# Stepwise redesign of a minibinder against PaaD

The target was the phenylacetic acid degradation protein PaaD from Sulfobacillus.

Target sequence: MSEESRDIFGEELGIIIDKAEPGQVIAHLSIAEKHLNQHGTAHGGVIFTLADAVFARASNIHGIPAVALDTSMTFIRAARSGETLYAYCQEAALRRRVAVYTVEIKSQDQLVALFRGTVFRIPPEGETKAGTHN

Starting binder: MSEAERLFAEIERLIAQVLEAVGEAPDGEPEDYSAMARLLRRARAALEAGDEAFLRNKVEVLERILRLFQNS

This is the structural model for those sequences.
């Protein structure tokens, strides 16, 4: 990991990137006691962090600066200690200024959560018309 | 003026600057305007709900976008 930006928070949680290529990023997280809420299920914030990690990686893999405009998440099923969550990020749209990503989070091939994120992309100055509204 | 109102006015001002920095799109109705319009609709909903944290976050997002235009 030379000069690549690192997600220290995700690494501290135990998030492992399994695959990262344009249009597809896959990661996993093994749920342990430190991830649980008082009811014995994974904290929603942990699940969100896993989704956000693959979203961030996917949106930045093209080498174009990208800023998250919005994200949303729907929680479908609880996850418990001993489960391994897999996050599958797909590039749903890639345009000059906007990209949209979906993330499916699964345990044993069952859906745990759905995530969608949108980024604003800022291509190099030479690829963008200069503003001329005097 | 409430803090939410102040933050919303700032968001409106920053969106105008982003759109100016983007400039004219080469191929018609640009996706850039669509993304900013959606952001503005979400910010208006947050204003109505008094959600200052959301509004502050979007100010920061827009400021980051403008800084990147200056560096690109």
């Amino acid at each position: 990991m030379s000069e690549e930006s690192r997600d220290i928070f995700g690494e501290e949680l135990g998030i492992i990137i399994d695959k990262a290529e344009p249009g597809q990023v896959i990661a996993h997280l093994s749920i342990a006691e430190k991830h649980l809420n008082q009811h014995g299920t994974a904290h929603g914030g942990v699940i969100f962090t896993l989704a956000d990690a693959v979203f961030a990686r996917a949106s930045n893999i093209h080498g174009i600066p990208a800023v998250a405009l919005d994200t949303s998440m729907t929680f479908i099923r609880a996850a418990r200690s001993g489960e391994t969550l897999y996050a599958y990020c797909q590039e749903a749209a890639l345009r000059r200024r906007v990209a949209v990503y979906t993330v499916e989070i699964k345990s044993q091939d069952q859906l745990v959560a759905l995530f969608r994120g949108t980024v604003f992309r800022i291509p190099p100055e030479g690829e963008t018309k200069a503003g001329t509204h005097n | 003026m409430s803090e939410a109102e102040r933050l919303f006015a700032e968001i409106e001002r920053l969106i105008a600057q982003v759109l100016e920095a983007v400039g004219e799109a080469p191929d018609g109705e640009p996706e850039d305007y669509s993304a900013m319009a959606r952001l503005l609709r979400r910010a208006r909903a947050a204003l109505e709900a008094g959600d200052e944290a959301f509004l502050r976050n979007k100010v920061e997002v827009l400021e980051r976008i403008l800084r990147l235009f200056q560096n690109s």

All structures and binding outcomes were predicted from modelled interfaces rather than measured.

## Step 1

The first replacement changed binder valine 61 to leucine, in helix 3, where valine grazed target Val67, Ala68 and Leu69. Compared with the starting design, it produced looser predicted binding and was dropped. No reliable pose emerged, perhaps because leucine lacked room.

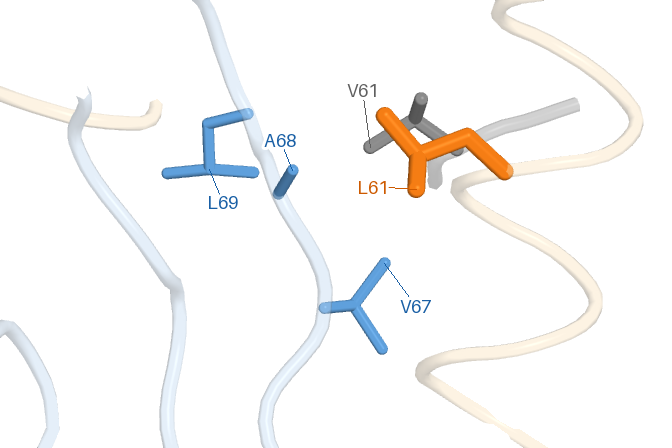
Valine 61 (gray) to leucine (orange), beside target Val67, Ala68 and Leu69 (blue). Here and below, any dashes link polar atoms that lie close in one sampled model; a bond that most other predictions lack is treated as absent in the text.

## Step 2

Valine 18 to threonine (helix 1) accompanied isoleucine 65 to tryptophan (helix 3). Both original residues touched target Phe120, and the isoleucine also met Val67 and Ile122. The modelled complex was looser than with the current lead, and its arrangement was uncertain. Either added polarity or added bulk could have disturbed this hydrophobic patch.

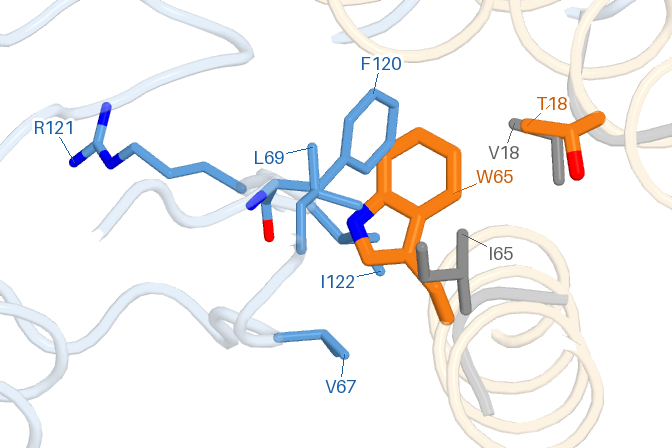
Valine 18 to threonine and isoleucine 65 to tryptophan, overlaid on the earlier pose near target Val67, Phe120 and Ile122.

## Step 3

Phenylalanine 69 to tyrosine altered a helix 3 ring resting against target Arg97, Phe120 and Ile122. The replacement pushed predicted binding downward. The binder could not be placed reliably; burying a hydroxyl may have been costly.

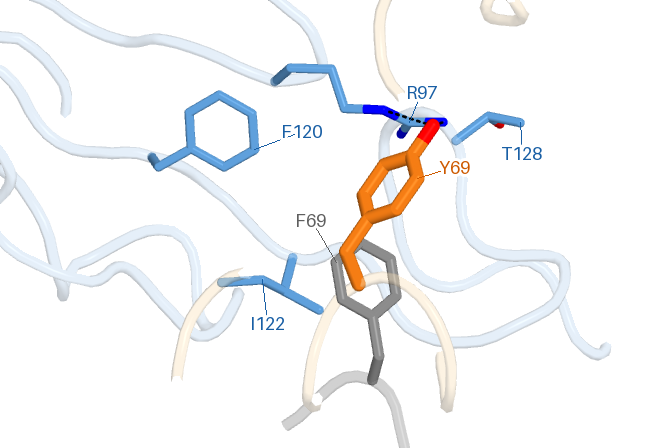
Phenylalanine 69 to tyrosine, near target Arg97, Phe120 and Ile122.

## Step 4

Glutamate 20 to arginine reversed a helix 1 charge that had no lasting target contact. The variant's predicted hold was essentially unchanged, and the lead stood. Arginine also found no partner, while binder Arg38 lost its salt bridge to target Asp70, suggesting that this bridge mattered little.

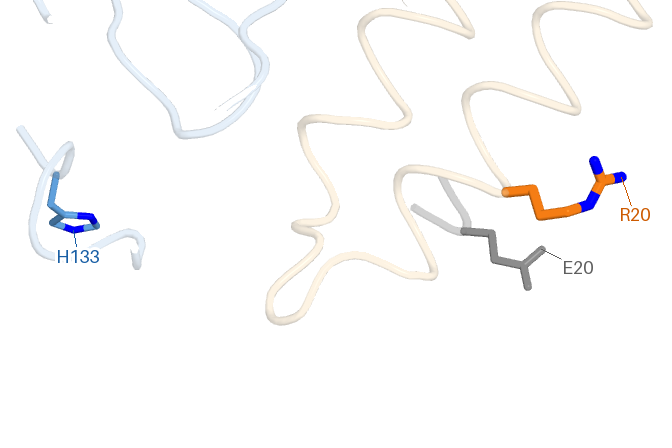
Glutamate 20 to arginine, with target His133.

## Step 5

Glycine 23 to alanine, at another helix 1 position without stable target contact, produced predicted binding equivalent to the current lead's and was not kept. Alanine remained unengaged. Elsewhere, gains and losses may have cancelled: binder Asp27 and Val61 engaged target Arg96 and Leu69, while binder Glu31 left target Val98 and binder Asp32 lost its bridge to target Arg97.

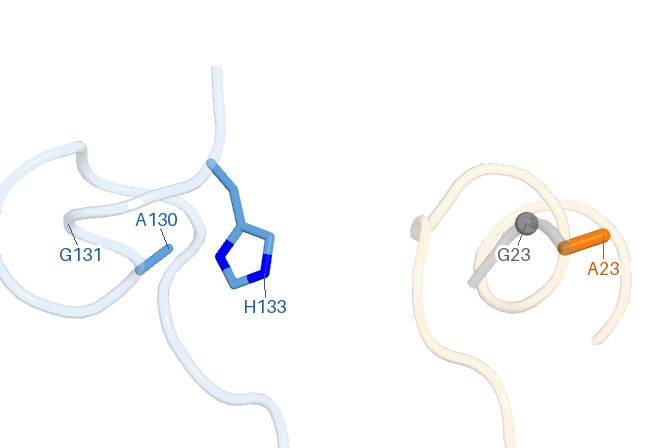
Glycine 23 to alanine, with target Ala130, Gly131 and His133.

## Step 6

Glycine 23 to glutamate was paired with phenylalanine 69 to methionine, removing the ring beside target Arg97, Phe120 and Ile122. The complex was predicted to be far tighter, and this variant became the current lead.

Binder Met69 touched only target Ile122, and the glutamate had no regular partner. Binder Ile65 and Leu68 lost contact with target Ile122 and Pro65, respectively. Binder Asp27 bridged to target Arg96, as it had without benefit in step 5. Flexible methionine may have fitted better, or extra negative charge may have suited the target's arginine-rich loop; neither replacement was tested alone.

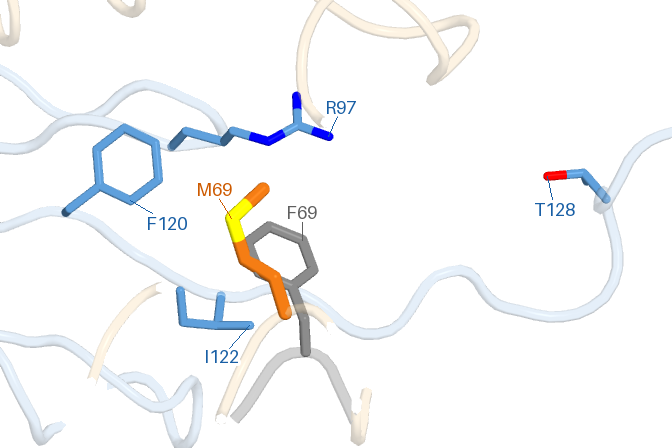
Phenylalanine 69 to methionine, near target Arg97, Phe120 and Ile122.

## Step 7

Alanine 25 to serine changed a loop residue brushing target Arg97, while leucine 47 to alanine changed a helix 2 residue off the interface. Together they lowered predicted binding and were discarded. Serine hydrogen-bonded to target Arg97, but binder Glu29 lost its salt bridge to target Arg95. That loss, or poorer internal packing without the leucine, may have outweighed the new bond.

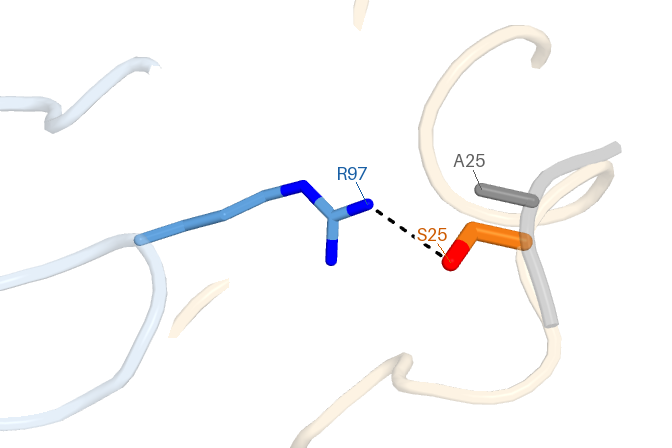
Alanine 25 to serine, beside target Arg97.

## Step 8

Alanine 9 to glutamine, off the interface in helix 1, came with valine 61 to alanine, where valine now lay against target Leu69. The variant's predicted hold was stronger, and both replacements were retained. Alanine only skimmed target Val67 and Ala68, while binder Leu68 regained target Pro65. A smaller residue may have let helix 3 settle, consistent with step 1, although the glutamine could have contributed.

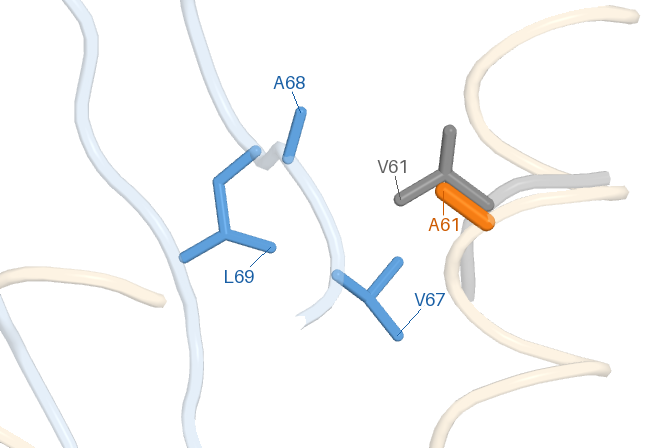
Valine 61 to alanine, beside target Val67, Ala68 and Leu69.

## Step 9

Lysine 58 to phenylalanine and isoleucine 65 to alanine both affected helix 3. The lysine had hydrogen-bonded to the backbone of target Leu69, and the isoleucine had covered target Val67 and Phe120. Against the current lead, the pair produced far looser predicted binding. No dependable pose remained, plausibly because both anchors were gone.

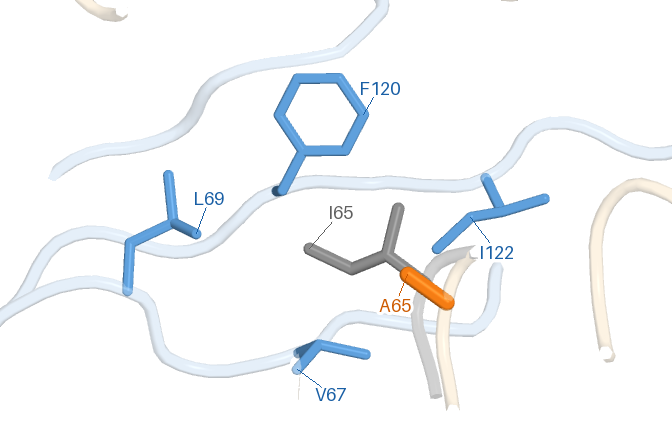
Isoleucine 65 to alanine, overlaid on the earlier pose near target Val67 and Phe120.

## Step 10

Glycine 28 to alanine added a methyl group to a loop residue lightly touching target Arg97. The modelled complex was tighter, and the replacement joined the lead. The unchanged contacts did not explain this, though alanine may have stiffened the loop.

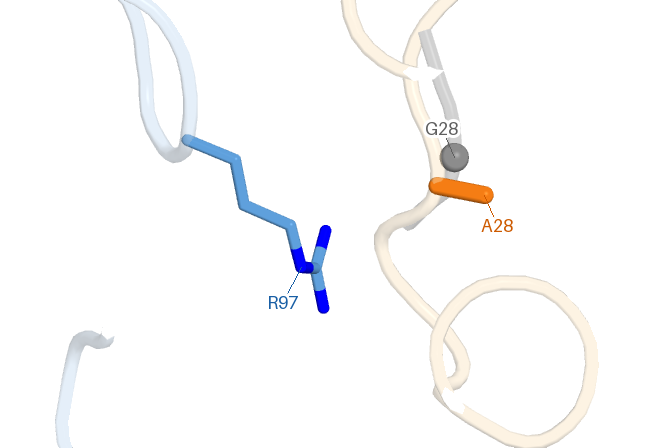
Glycine 28 to alanine, beside target Arg97.

## Step 11

Glutamate 31 to proline removed a helix 2 side chain that lay against target Val98 and formed a salt bridge with Arg95. This pushed predicted binding sharply downward. Proline made no sustained contact. Target Arg97 lost its backbone hydrogen bond with binder Asp27 and its contacts with binder Asp32, which shifted to target Val98. Lost charge and a constrained backbone probably disrupted the acidic segment.

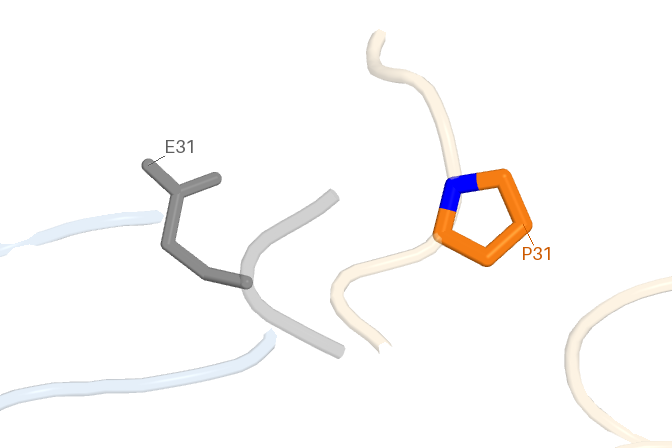
Glutamate 31 to proline, with the old binder overlaid on the new pose and no target residue near enough to draw.

## Step 12

Lysine 58 to methionine removed the amine bonded to the backbone of target Leu69. The variant's expected hold was weaker. Methionine did not engage the target, and new packing between binder Leu39 and target Leu69 apparently could not replace the hydrogen bond.

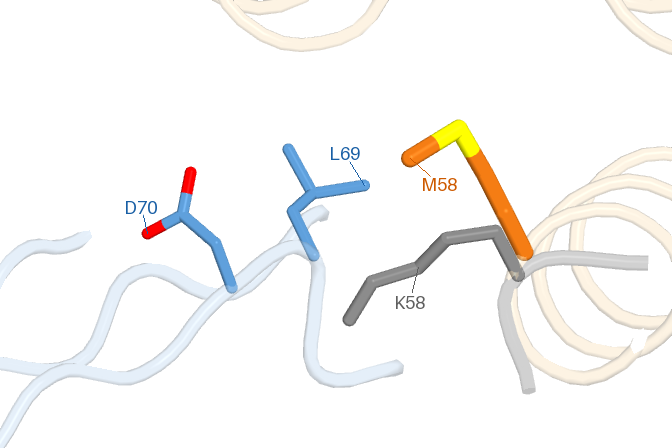
Lysine 58 to methionine, near target Leu69 and Asp70.

## Step 13

Methionine 36 to isoleucine (helix 2) accompanied isoleucine 65 to alanine. The methionine had touched target Leu69 and Phe120, and the isoleucine target Val67 and Phe120. The pair produced far looser computed binding than the current lead, with no trustworthy pose. Shortening both side chains probably left the hydrophobic patch poorly covered.

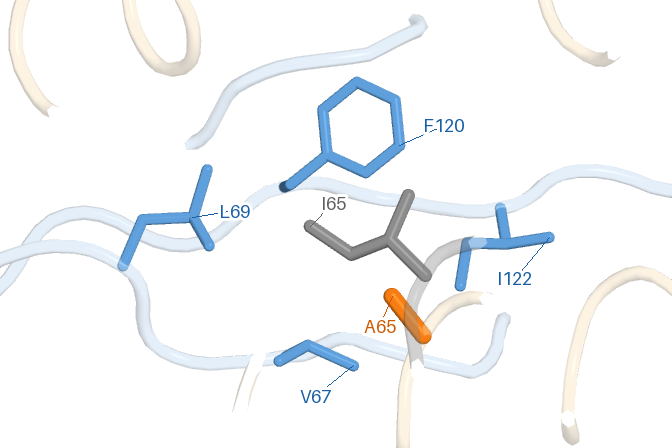
Isoleucine 65 to alanine, near target Val67, Leu69 and Phe120.

## Step 14

Glutamate 31 to tyrosine changed the partner of target Arg95 and Val98, while leucine 68 to serine changed the helix 3 partner of target Pro65 and Ile122. The predicted complex was far looser, and its geometry was unresolved. The lost charge, the lost hydrophobic contact, or both could have been responsible.

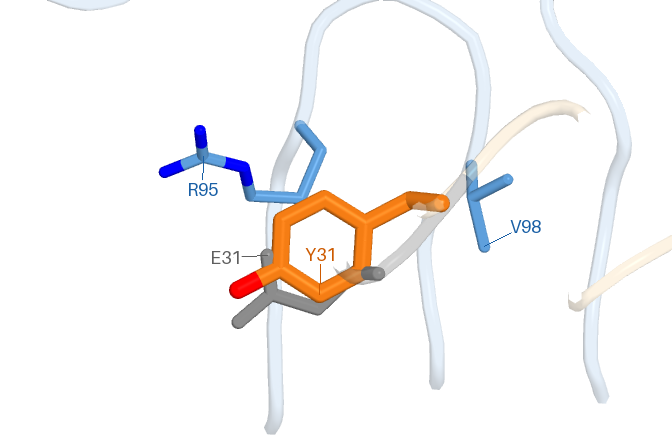
Glutamate 31 to tyrosine, near target Arg95 and Val98.

## Step 15

Arginine 42 to leucine affected a helix 2 salt bridge to target Asp70, and leucine 68 to tyrosine enlarged the residue against target Pro65 and Ile122. Together they moved predicted binding downward. The new leucine still touched target Asp70, and tyrosine added target Val67 to the existing contacts. Extra packing may not have repaid the lost charge pair, or the ring itself may have fitted poorly.

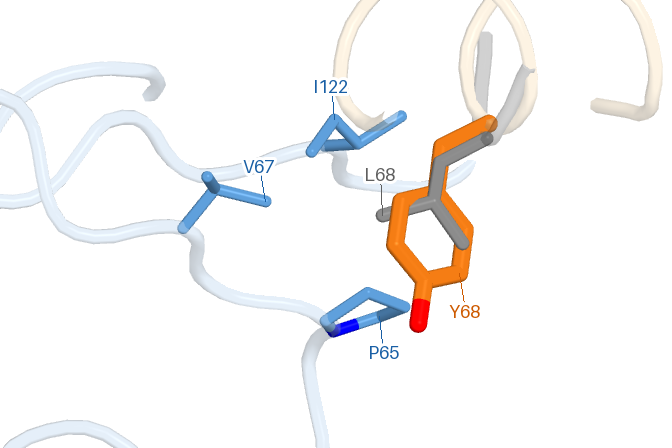
Leucine 68 to tyrosine, beside target Pro65, Val67 and Ile122.

## Step 16

Glutamate 29 to tryptophan replaced a loop residue that bridged to target Arg95 and hydrogen-bonded to the backbone of target Arg96. The variant's predicted hold was far weaker. Tryptophan merely brushed Arg96, binder Asp27 lost its backbone hydrogen bond to target Arg97, and binder Glu31 left target Val98. The glutamate had probably helped position its neighbours.

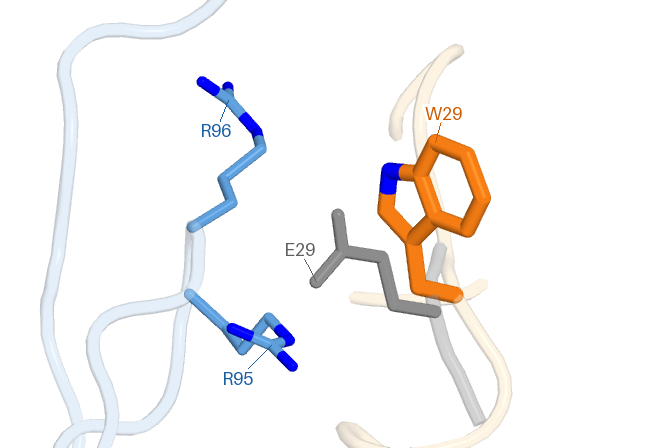
Glutamate 29 to tryptophan, near target Arg95 and Arg96.

## Step 17

Arginine 38 to histidine changed a helix 2 residue now only grazing target Asp70 and Thr118. It produced predicted binding comparable to the current lead's and was not adopted. Histidine hydrogen-bonded to target Asp70, but, as in step 4, this position seemed to contribute little.

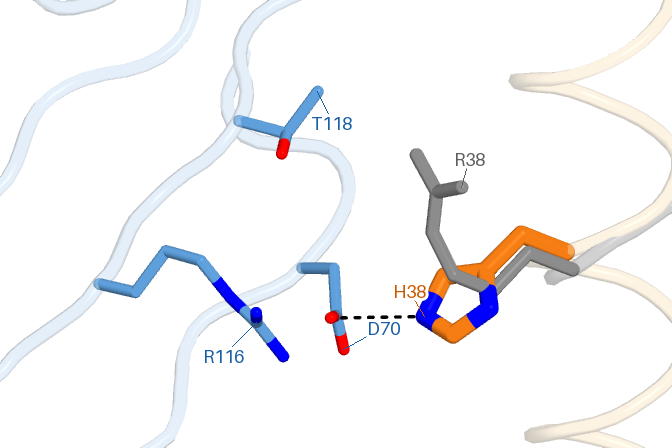
Arginine 38 to histidine, near target Asp70, Arg116 and Thr118.

## What the predictions favored

The best design emerged from step 10, with a confidently modelled interface and far stronger predicted binding than the start. It carried alanine 9 to glutamine, glycine 23 to glutamate, glycine 28 to alanine, valine 61 to alanine and phenylalanine 69 to methionine.

Final binder: MSEAERLFQEIERLIAQVLEAVEEAPDAEPEDYSAMARLLRRARAALEAGDEAFLRNKVEALERILRLMQNS

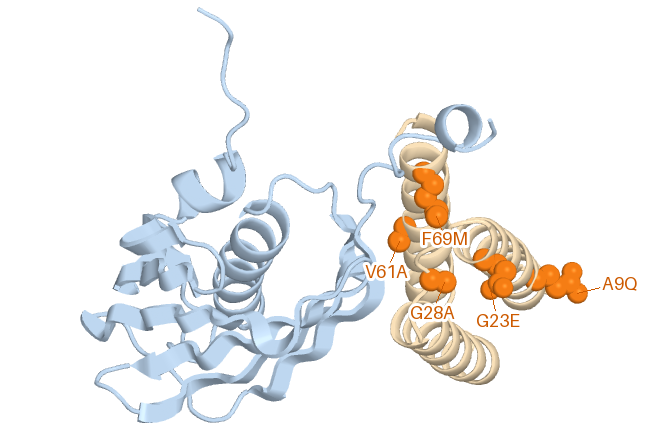
The final complex, with the target pale blue, the binder pale orange and side chains differing from the start as orange spheres.

The predictions favored an acidic binder segment (Asp27, Glu29, Glu31 and Asp32) facing target Arg95, Arg96 and Arg97, with alanine rather than glycine at binder position 28. Alongside it, nonpolar binder residues Val18, Met36, Ile65, Leu68 and Met69 covered target Pro65, Val67, Leu69, Phe120 and Ile122. Binder Lys58 supplied a hydrogen-bond donor for the target backbone, and binder Arg42 a positive charge for target Asp70.

Single replacements argued against removing the binder's acids at 29 and 31 or its donor at 58, and against leucine at 61 or tyrosine at 69. Paired replacements gave less certain support for a small residue at 61, methionine at 69, and medium-sized aliphatic side chains at 65 and 68, where small or aromatic substitutes appeared only in designs predicted to bind more weakly.